Reshaping a nanobody against segregation and condensation protein B, one mutation at a time

The target is segregation and condensation protein B (ScpB) from Eubacteriales, a bacterial protein that works with the SMC complex to organize and segregate chromosomes. The binder is a nanobody, a single antibody domain that reaches its target mainly through three loops, CDR1, CDR2 and CDR3. Everything below, structures and binding outcomes alike, was estimated by computer from predicted interfaces, and nothing has been measured.

Target sequence: MDIKEIESVVESLLFASGDALSLDKMCEIIEVDRKTLKNIISSMIVKYNNSSRGIMIREIDDGYQLCTKPDYHEYIAKLFVPRQKQGLSQAAFETLAIIAYNQPVTRAKIESLRGVNSESSITRLLERNLIKEAGRLDAPGKPILYETTEEFLRCFGFSSLKDLPLLGMVGQEK

Starting nanobody: QVQLQESGGGLVQAGGSLRLSCAASGSTSSITWMGWYRQAPGKQREFVAISMGEFTLYAGSVKGRFTISRDNAKNTVYLQMNSLEPEDTAVYYCNVNANRTQYWGQGTQVTVSA

The predicted pose of the binder on its target:
């Protein structure tokens, strides 16, 4: 199997998976060693990310994922009528903004910055997949940490958290 | 390309009100948010308010006194400033994000006298 054929198989696997796919799993399927496959995928990442195509490959802790380029998230947001954000209360949006700038963050910290109870807002944001659990703080009670999701970026038409123009000044870290 | 025209600044006594306007023109169909920042002499530019679709966010120091609103037909964002205090004295800047590019107005002076 030549390099171009291996690339085609990797692309097919990442597309069919829809989520991150581990390097080890792809090595098993393709029957290619880790170093060789990693080098091939690294080359593919450069090709995709520098191309005029609308898709890219990104590296995640456990593998690789085929996804849309952030440059086009504003168009993708228009495809999905923003029902997710239309049903969101102002209080939930304020909570979301605080999470976006202070992530990973506990409920206690969110409430400290907002000055009000945030349980219902956090529940609503979780239901809408705008935030997710990001582990637990190593402190008494092991409180849950929250962070924003890729769905948050897509729903609001942002390319990355760096493109959130004003959230760093809302609910300041102090 | 987005151009911004700010208006509404001026001198007012403490406790008074002002309404700032910022009209956006040009390639406005891609605007994702519009907002206001301010900069007092010798201080860093700080966030005041943002309008993002149906949602608004305010700095803690102005919440309850200032109201941001938007007229989508005119591509204009407003800042209604009530119960003004001398600490609100600053140059107020309109800020707009369109197609991942941020645009800034030239600023309008607001001065609140005791």
């Amino acid at each position: 199997m030549d390099i171009k054929e291996i690339e085609s198989v990797v692309e097919s696997l990442l597309f069919a998976s829809g989520d991150a796919l581990s390097l080890d799993k792809m090595c098993e399927i393709i029957e290619v060693d880790r170093k060789t496959l990693k080098n091939i995928i690294s080359s593919m990442i450069v090709k995709y990310n520098n191309s005029s195509r609308g898709i890219m490959i990104r590296e995640i802790d456990d593998g690789y994922q085929l996804c849309t380029k952030p440059d086009y998230h504003e168009y993708i947001a228009k495809l999905f009528v923003p029902r997710q954000k239309q049903g969101l209360s102002q209080a939930a949006f304020e909570t979301l903004a605080i999470i976006a700038y202070n992530q990973p963050v506990t409920r206690a910290k969110i409430e400290s910055l907002r000055g009000v109870n945030s349980e219902s807002s956090i529940t609503r944001l979780l239901e809408r997949n705008l935030i997710k659990e990001a582990g637990r703080l190593d402190a008494p009670g092991k409180p849950i940490l929250y962070e924003t999701t890729e769905e948050f970026l897509r729903c609001f038409g942002f390319s990355s958290l760096k493109d959130l123009p004003l959230l760093g000044m809302v609910g300041q870290e102090k | 390309q987005v151009q911004l025209q700010e208006s509404g600044g001026g001198l007012v006594q403490a406790g008074g009100s002002l309404r700032l306007s910022c009209a956006a023109s040009g390639s406005t169909s891609s605007i994702t948010w519009m907002g206001w920042y301010r900069q007092a002499p010798g201080k860093q530019r700080e966030f005041v308010a943002i309008s993002m679709g149906e949602f608004t966010l305010y700095a803690g120091s102005v919440k309850g006194r200032f109201t941001i609103s938007r007229d989508n037909a005119k591509n204009t964002v407003y800042l209604q400033m009530n119960s003004l205090e001398p600490e609100d004295t600053a140059v107020y800047y309109c800020n707009v994000n369109a197609n991942r590019t941020q645009y800034w107005g030239q600023g309008t002076q607001v001065t609140v006298s005791a």

Residue numbers simply count along each chain as shown, so the nanobody's do not follow an antibody numbering scheme.

In the starting model, the nanobody sits on a largely greasy surface of ScpB. Its CDR2 does much of the work: M52 and F55 lie against the target's F93 and F156, F55 also touches L88, and L57 reaches F93, E94, A97 and L167. Beside them, the backbone of T56 hydrogen-bonds to the target's Q90. In CDR1, W33 rests on F158 and P165, while the framework residue Y37 touches L166. Two charged pairs sit among these contacts: the nanobody's K63 with the target's E94, and R100 in CDR3 with D71. This is the first baseline, and each design below changes one or two residues of the best version so far.

The first design changes the CDR1 tryptophan to arginine, W33R. Applied to the baseline, it is predicted to disfavor binding. W33 is a broad aromatic side chain lying against the target's F158 and P165. The model cannot place R33 with confidence, so its new contacts are unknown. A likely reason for the drop is that a charged side chain is a poor replacement for an aromatic one on a greasy surface. The baseline keeps W33.

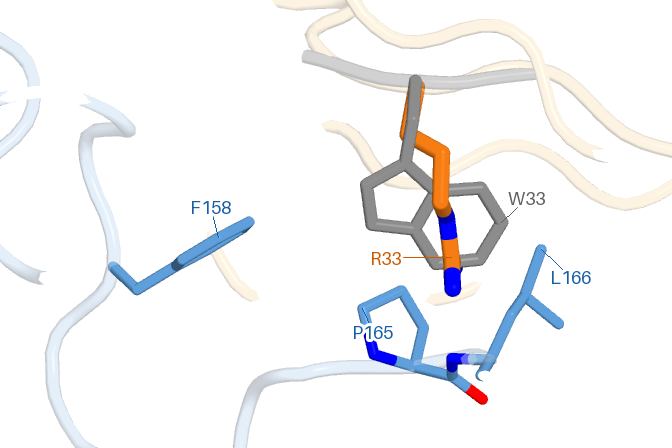
W33R, with the old side chain in gray, the new one in orange and the target's F158, P165 and L166 in blue, the variant laid onto the earlier design's pose. Each close-up shows one of several predicted models, with close polar atoms joined by dashes; the text counts only contacts that most of the models share.

The next design makes two neighboring CDR2 mutations, F55S and T56M. With both, the overall complex is predicted to be more loosely bound. F55 had been touching the target's L88, F93 and F156, and the backbone of T56 was hydrogen-bonded to Q90. Neither new residue is placed reliably. Serine is small and polar, so it probably cannot fill the space of a phenylalanine among those greasy neighbors, but the pair was tested together and the share of each mutation is unknown. The baseline is unchanged.

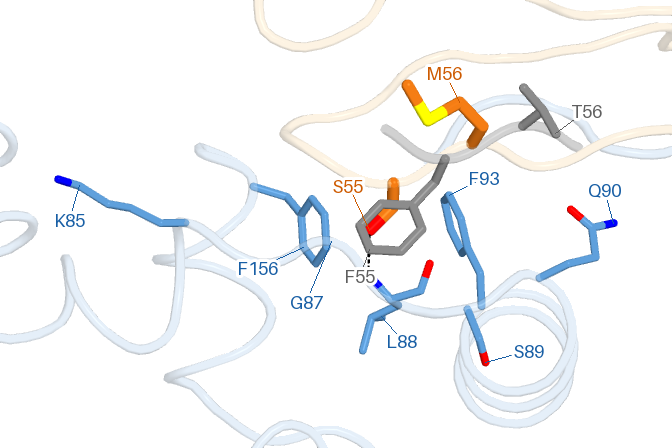
F55S and T56M, near the target's L88, Q90, F93 and F156.

T56F changes the second of those positions alone. With it in place, predicted binding rises. The hydrogen bond to the target's Q90 comes from the nanobody's backbone, so it can survive a change of side chain, and in the model it does. What F56 adds is contact between its ring and Q90, where the threonine side chain made none. The larger surface of phenylalanine is a plausible source of the gain. T56F is carried forward into the new baseline.

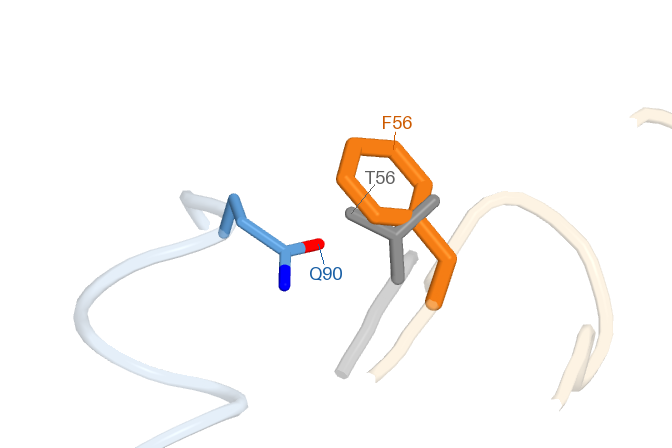
T56F, beside the target's Q90.

S30N moves to CDR1, at the edge of the interface. Applied to the baseline, it is predicted to be binding-neutral. S30 only grazes the target's E74, whereas N30 hydrogen-bonds to both E74 and Y75 and rests against them. The longer polar side chain finds partners, yet the prediction hardly moves, and the contacts alone do not say why. The baseline keeps S30.

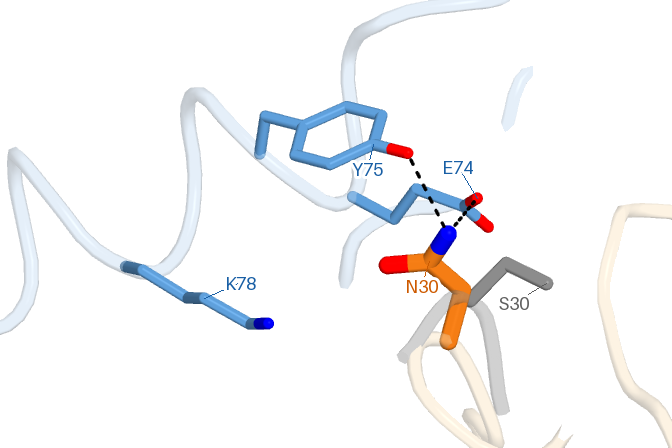
S30N, near the target's E74, Y75 and K78.

L57I swaps one greasy CDR2 side chain for another of the same size but a different shape. With it, the overall complex is predicted to be just as tightly bound. L57 touches the target's F93, A97 and L167; I57 keeps F93 and L167 but loses A97, and nearby F55 loses its contact with F156. Similar size and greasiness may be enough to offset these small losses. L57 stays in the baseline.

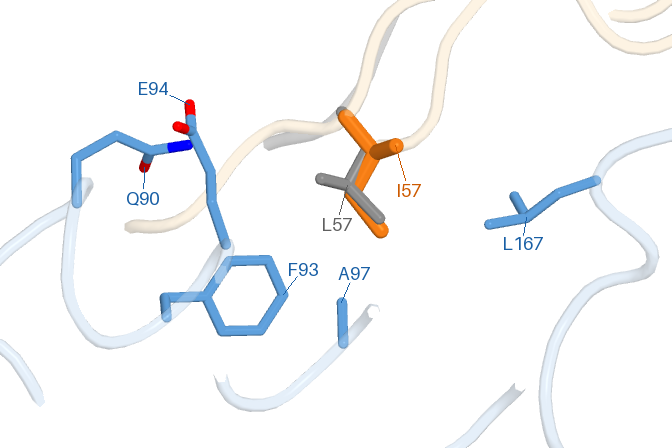
L57I, near the target's F93, E94, A97 and L167.

The next design pairs T32K in CDR1 with F55L in CDR2. With both in place, predicted binding falls sharply. T32 had touched the target's G157 and F158, and F55 had covered L88, Q90, F93 and F156. Neither replacement has a trustworthy position in the model. A lysine charge beside F158 and the loss of an aromatic ring at position 55 could each contribute, but this design cannot separate them. The baseline stays as it was.

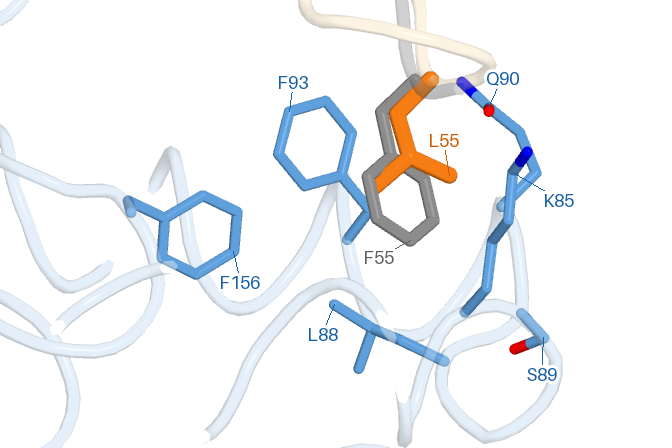
F55L, near the target's L88, Q90, F93 and F156.

T32L puts a greasy side chain at position 32 instead, with nothing else changed. Applied to the baseline, it is predicted to favor binding. L32 touches the same two target residues as T32 did, G157 and F158, but is larger and less polar, which probably suits F158 better. There are changes in CDR3 too: the side chains of N97 and R100 now hydrogen-bond to the backbone of D163 and D71, while R100 gives up its salt bridge with D71. T32L joins T56F in the new baseline.

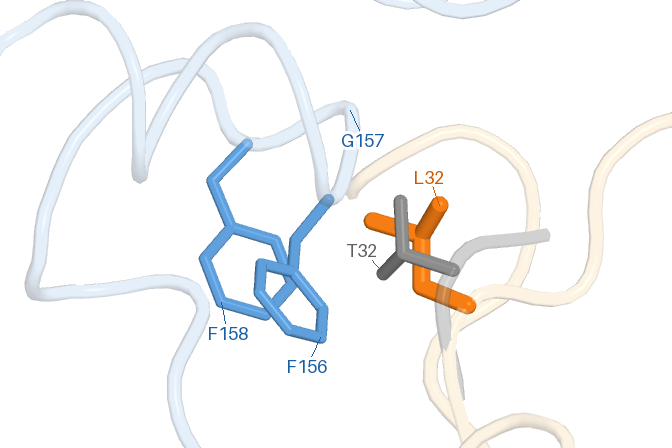
T32L, near the target's F156, G157 and F158.

S30R returns to the edge of CDR1 with a positive charge. With it, the overall complex is predicted to be about as tightly bound as before. R30 forms a salt bridge with the target's E74, which S30 merely brushed. The charges match, yet the new contact brings no clear predicted benefit, much as with asparagine at this position. The baseline keeps S30.

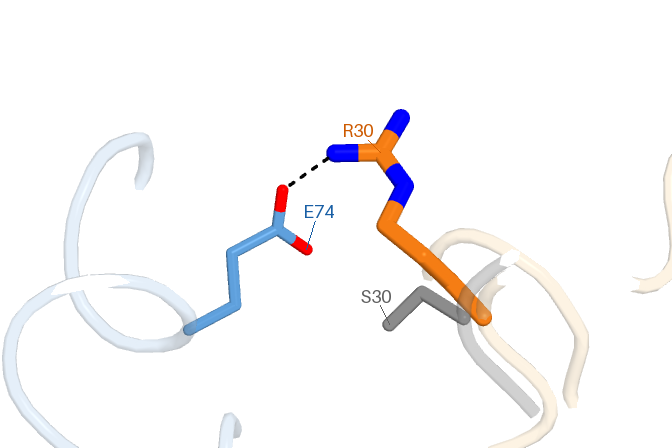
S30R, beside the target's E74.

The following design combines L57W in CDR2 with Q102Y in CDR3. With both in place, predicted binding falls. W57 still touches the target's E94 and A97 and adds I98, but loses F93. Meanwhile Y102 gains hydrogen bonds to the backbone of K162 and L164 and rests on L166, where Q102 had made little contact. The new CDR3 contacts do not rescue the pair. Tryptophan may simply be too large for the space leucine fills, though the two mutations were not tested apart. The baseline is kept.

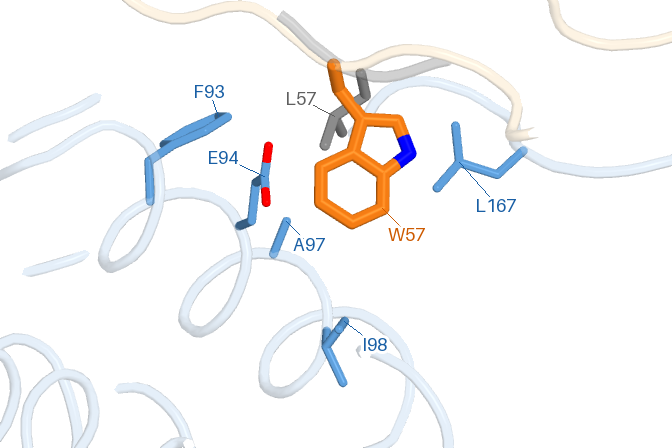
L57W, near the target's F93, E94, A97, I98 and L167.

L57P tests the same CDR2 position alone. Applied to the baseline, it is predicted to disfavor binding strongly. L57 had touched the target's F93, E94 and A97; P57 has no lasting contact with the target. The disturbance spreads along the loop, as M52 loses F93 while F55 and F56 both lose Q90. Proline is smaller and more rigid than leucine, which may explain why it cannot take over the role. L57 remains.

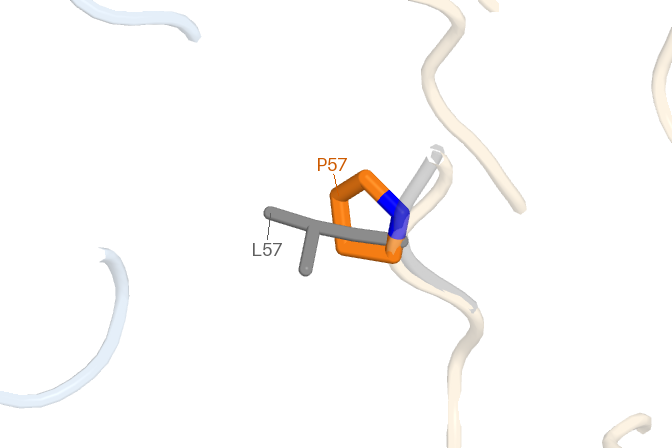
L57P, with the old binder laid onto the new pose and no target residue close enough to be drawn.

Next come S30D in CDR1 and L57A in CDR2, made together. With both, the overall complex is predicted to be much more loosely bound. S30 sits near the target's E74, and L57 touches F93, E94 and A97, but the model settles on no reliable position for either new residue. Aspartate would put a negative charge near another one, and alanine would remove most of leucine's greasy surface. Either could hurt, and their effects cannot be separated here. The baseline does not change.

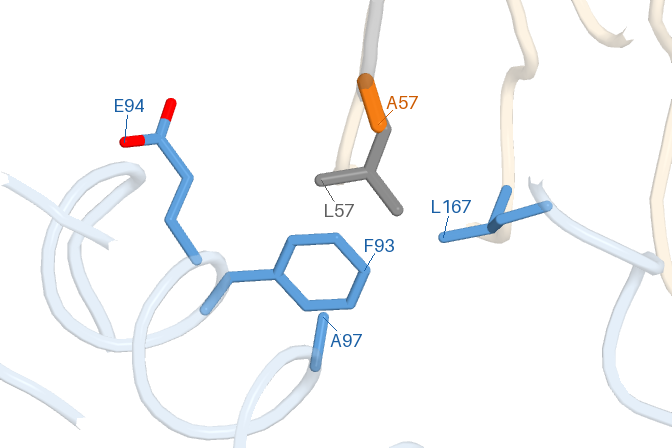
L57A, near the target's F93, E94, A97 and L167, the variant laid onto the earlier design's pose.

F55E places a negative charge in the middle of CDR2, with no other mutation. With it in place, predicted binding falls steeply. F55 had rested on the target's L88, Q90 and F93. E55 keeps contact with F93 and hydrogen-bonds to the backbone of L88. Elsewhere, the nanobody's K63 and R100 even form salt bridges with E94 and D163. These polar gains do not make up for the change, probably because a charged side chain is a poor match for greasy surroundings. F55 stays.

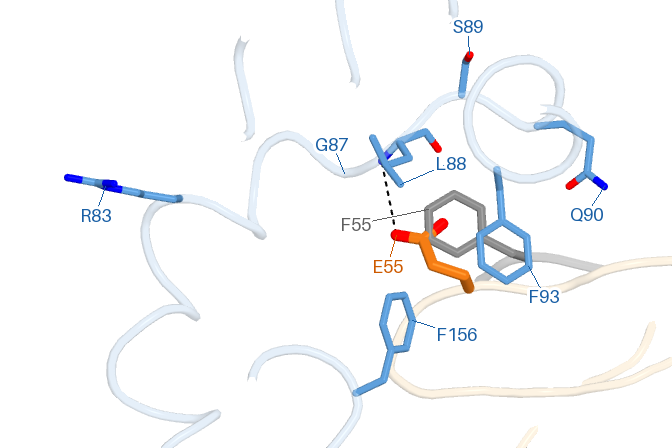
F55E, near the target's L88, Q90, F93 and F156.

The next design joins L32K in CDR1 to R100L in CDR3. Applied to the baseline, the pair is predicted to disfavor binding by a wide margin. L32 had rested on the target's G157 and F158, while R100 had touched D71 and S159 and hydrogen-bonded to both. The model is unsure where K32 and L100 go. The swap puts a charge where a greasy side chain sat and a greasy side chain where a polar one sat, so both changes plausibly cost something, in unknown shares. The baseline keeps L32 and R100.

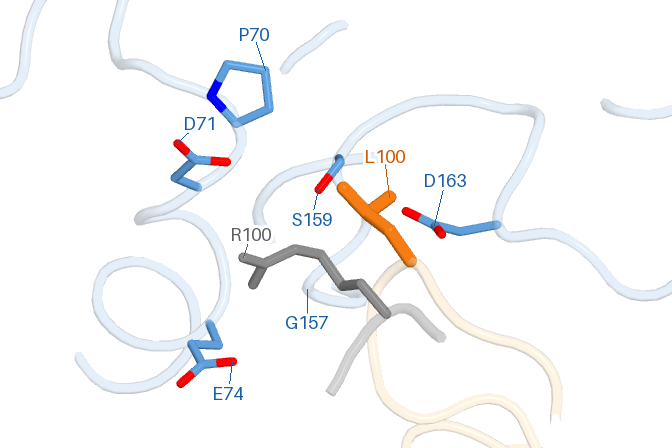
R100L, near the target's D71, G157, S159 and D163, the variant laid onto the earlier design's pose.

W33M and F56L then replace two aromatic side chains at once. With both, the overall complex is predicted to be far more loosely bound. W33 had touched the target's F158, L164 and P165 and hydrogen-bonded to the backbone of D163; F56 had rested on Q90 beside its own backbone hydrogen bond. Neither new side chain can be located with confidence. Methionine is greasy but has no aromatic ring and cannot replace tryptophan's hydrogen bond, a likely part of the loss. How much F56L adds is unclear. Both aromatics stay.

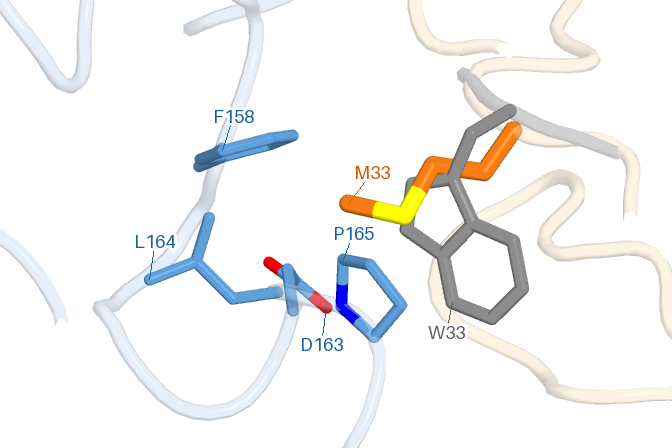
W33M, near the target's F158, D163, L164 and P165, the variant laid onto the earlier design's pose.

F55V and F56H alter the same two neighbors in CDR2 that an earlier design changed. With both in place, predicted binding falls a long way. V55 touches the target's F93 and F156 but no longer reaches L88 or Q90. H56 keeps the backbone hydrogen bond to Q90 without the ring contact F56 had made. Around them, M52 and L57 lose F93. Valine's smaller side chain probably covers too little of the surface, though the histidine may also play a part. The baseline remains.

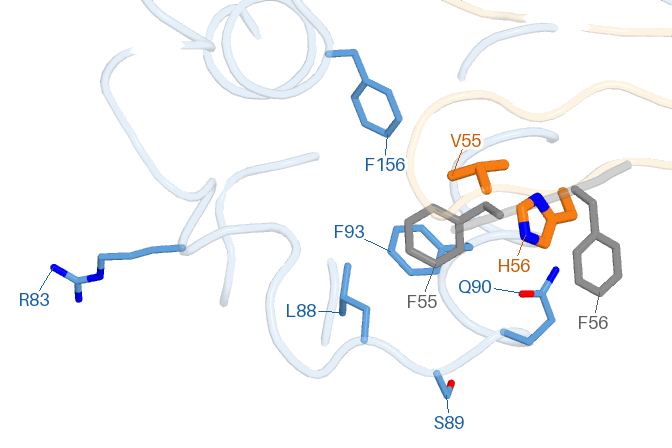
F55V and F56H, near the target's L88, Q90, F93 and F156.

The next pair is I50V in CDR2 and R100H in CDR3. Applied to the baseline, it is predicted to favor binding. V50 keeps the contact that I50 made with the target's P165. The larger change is in CDR3: R100 had worked on D71 and S159, whereas H100 leaves D71, touches F158, S159 and D163, and hydrogen-bonds to D163. Nearby, N97 also hydrogen-bonds to the side chain of D163. Histidine, both aromatic and polar, may suit this mixed spot, but the two mutations were never separated. Both are carried forward, alongside T32L and T56F.

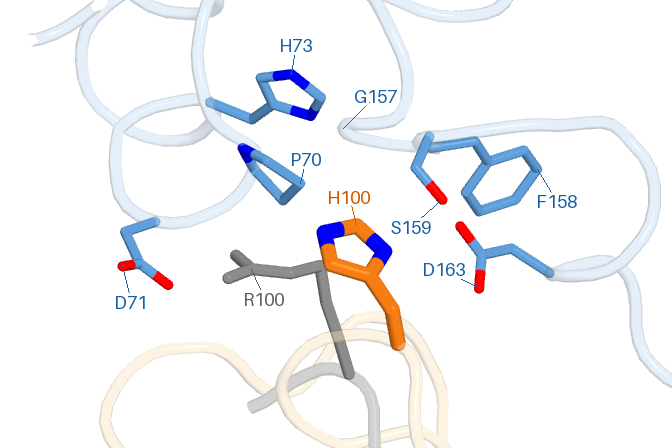
R100H, near the target's D71, F158, S159 and D163.

S29D in CDR1 and F55L in CDR2 are made on that new baseline. With both, the overall complex is predicted to be more loosely bound. Neither S29 nor D29 keeps any contact with the target. L55 still touches F93 and F156 but loses L88 and Q90, and the whole nanobody shifts, with M52 and L57 both losing F93. Leucine is greasy but lacks phenylalanine's ring, a plausible reason for the poorer fit, though D29 cannot be ruled out. The baseline stands.

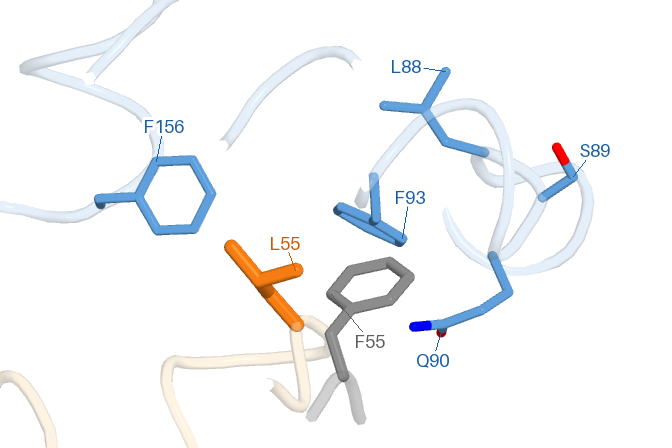
F55L, near the target's L88, Q90, F93 and F156.

V50R puts a long, charged side chain at the CDR2 position beside the target's P165. With it in place, predicted binding falls heavily. V50 is compact and greasy and rests on P165; the model gives no dependable position for R50. Both its size and its charge look poorly suited to the spot. V50 stays.

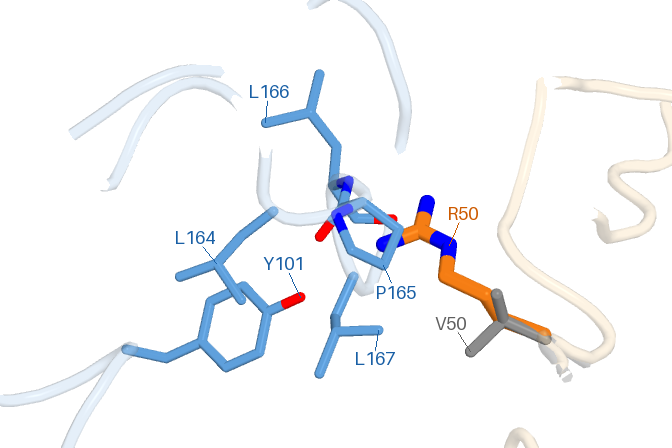
V50R, near the target's L164, P165, L166 and L167, the variant laid onto the earlier design's pose.

The best design overall is therefore the starting nanobody with four mutations, T32L, I50V, T56F and R100H. Its predicted binding is far better than the start's, although the model is only moderately confident in the interface.

Final nanobody: QVQLQESGGGLVQAGGSLRLSCAASGSTSSILWMGWYRQAPGKQREFVAVSMGEFFLYAGSVKGRFTISRDNAKNTVYLQMNSLEPEDTAVYYCNVNANHTQYWGQGTQVTVSA

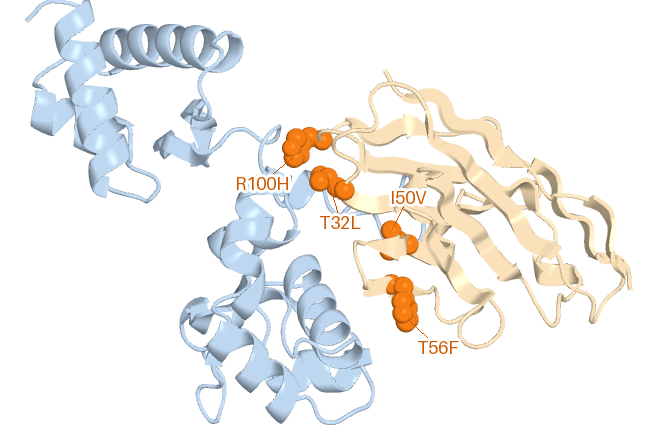
The whole final complex, with the target in pale blue, the binder in pale orange and the side chains that differ from the start shown as orange spheres.

What does this target want from a binder? The predictions favor a greasy, well-filled CDR2 set against the target's F93, F156 and their neighbors. Position 55 is the clearest case: phenylalanine outlasts serine, leucine, valine and glutamate. Only glutamate was tried alone there, so the case against a charge is firmest, while the others came with partners. Position 57 wants a mid-sized greasy side chain. Leucine and isoleucine are predicted to be equivalent and proline is much worse; tryptophan and alanine also did poorly, but in company. At position 56, phenylalanine is predicted to beat threonine, and the neighboring backbone hydrogen bond to Q90 is worth preserving. Position 50 should stay compact and greasy, since arginine there is strongly disfavored.

Around the target's F158, the predictions favor tryptophan at position 33 and leucine at position 32. Arginine at 33 is disfavored on its own; methionine at 33 and lysine at 32 appear only in weaker pairs. At position 100, histidine facing D163 looks promising, with the caution that it arrived together with I50V.

At the edge, polar or positively charged side chains at position 30 can reach the target's E74, but the predictions give them no clear credit. The broader advice is to fill the greasy center first, keep charges out of it, and not to assume that an extra hydrogen bond or salt bridge will improve the binder.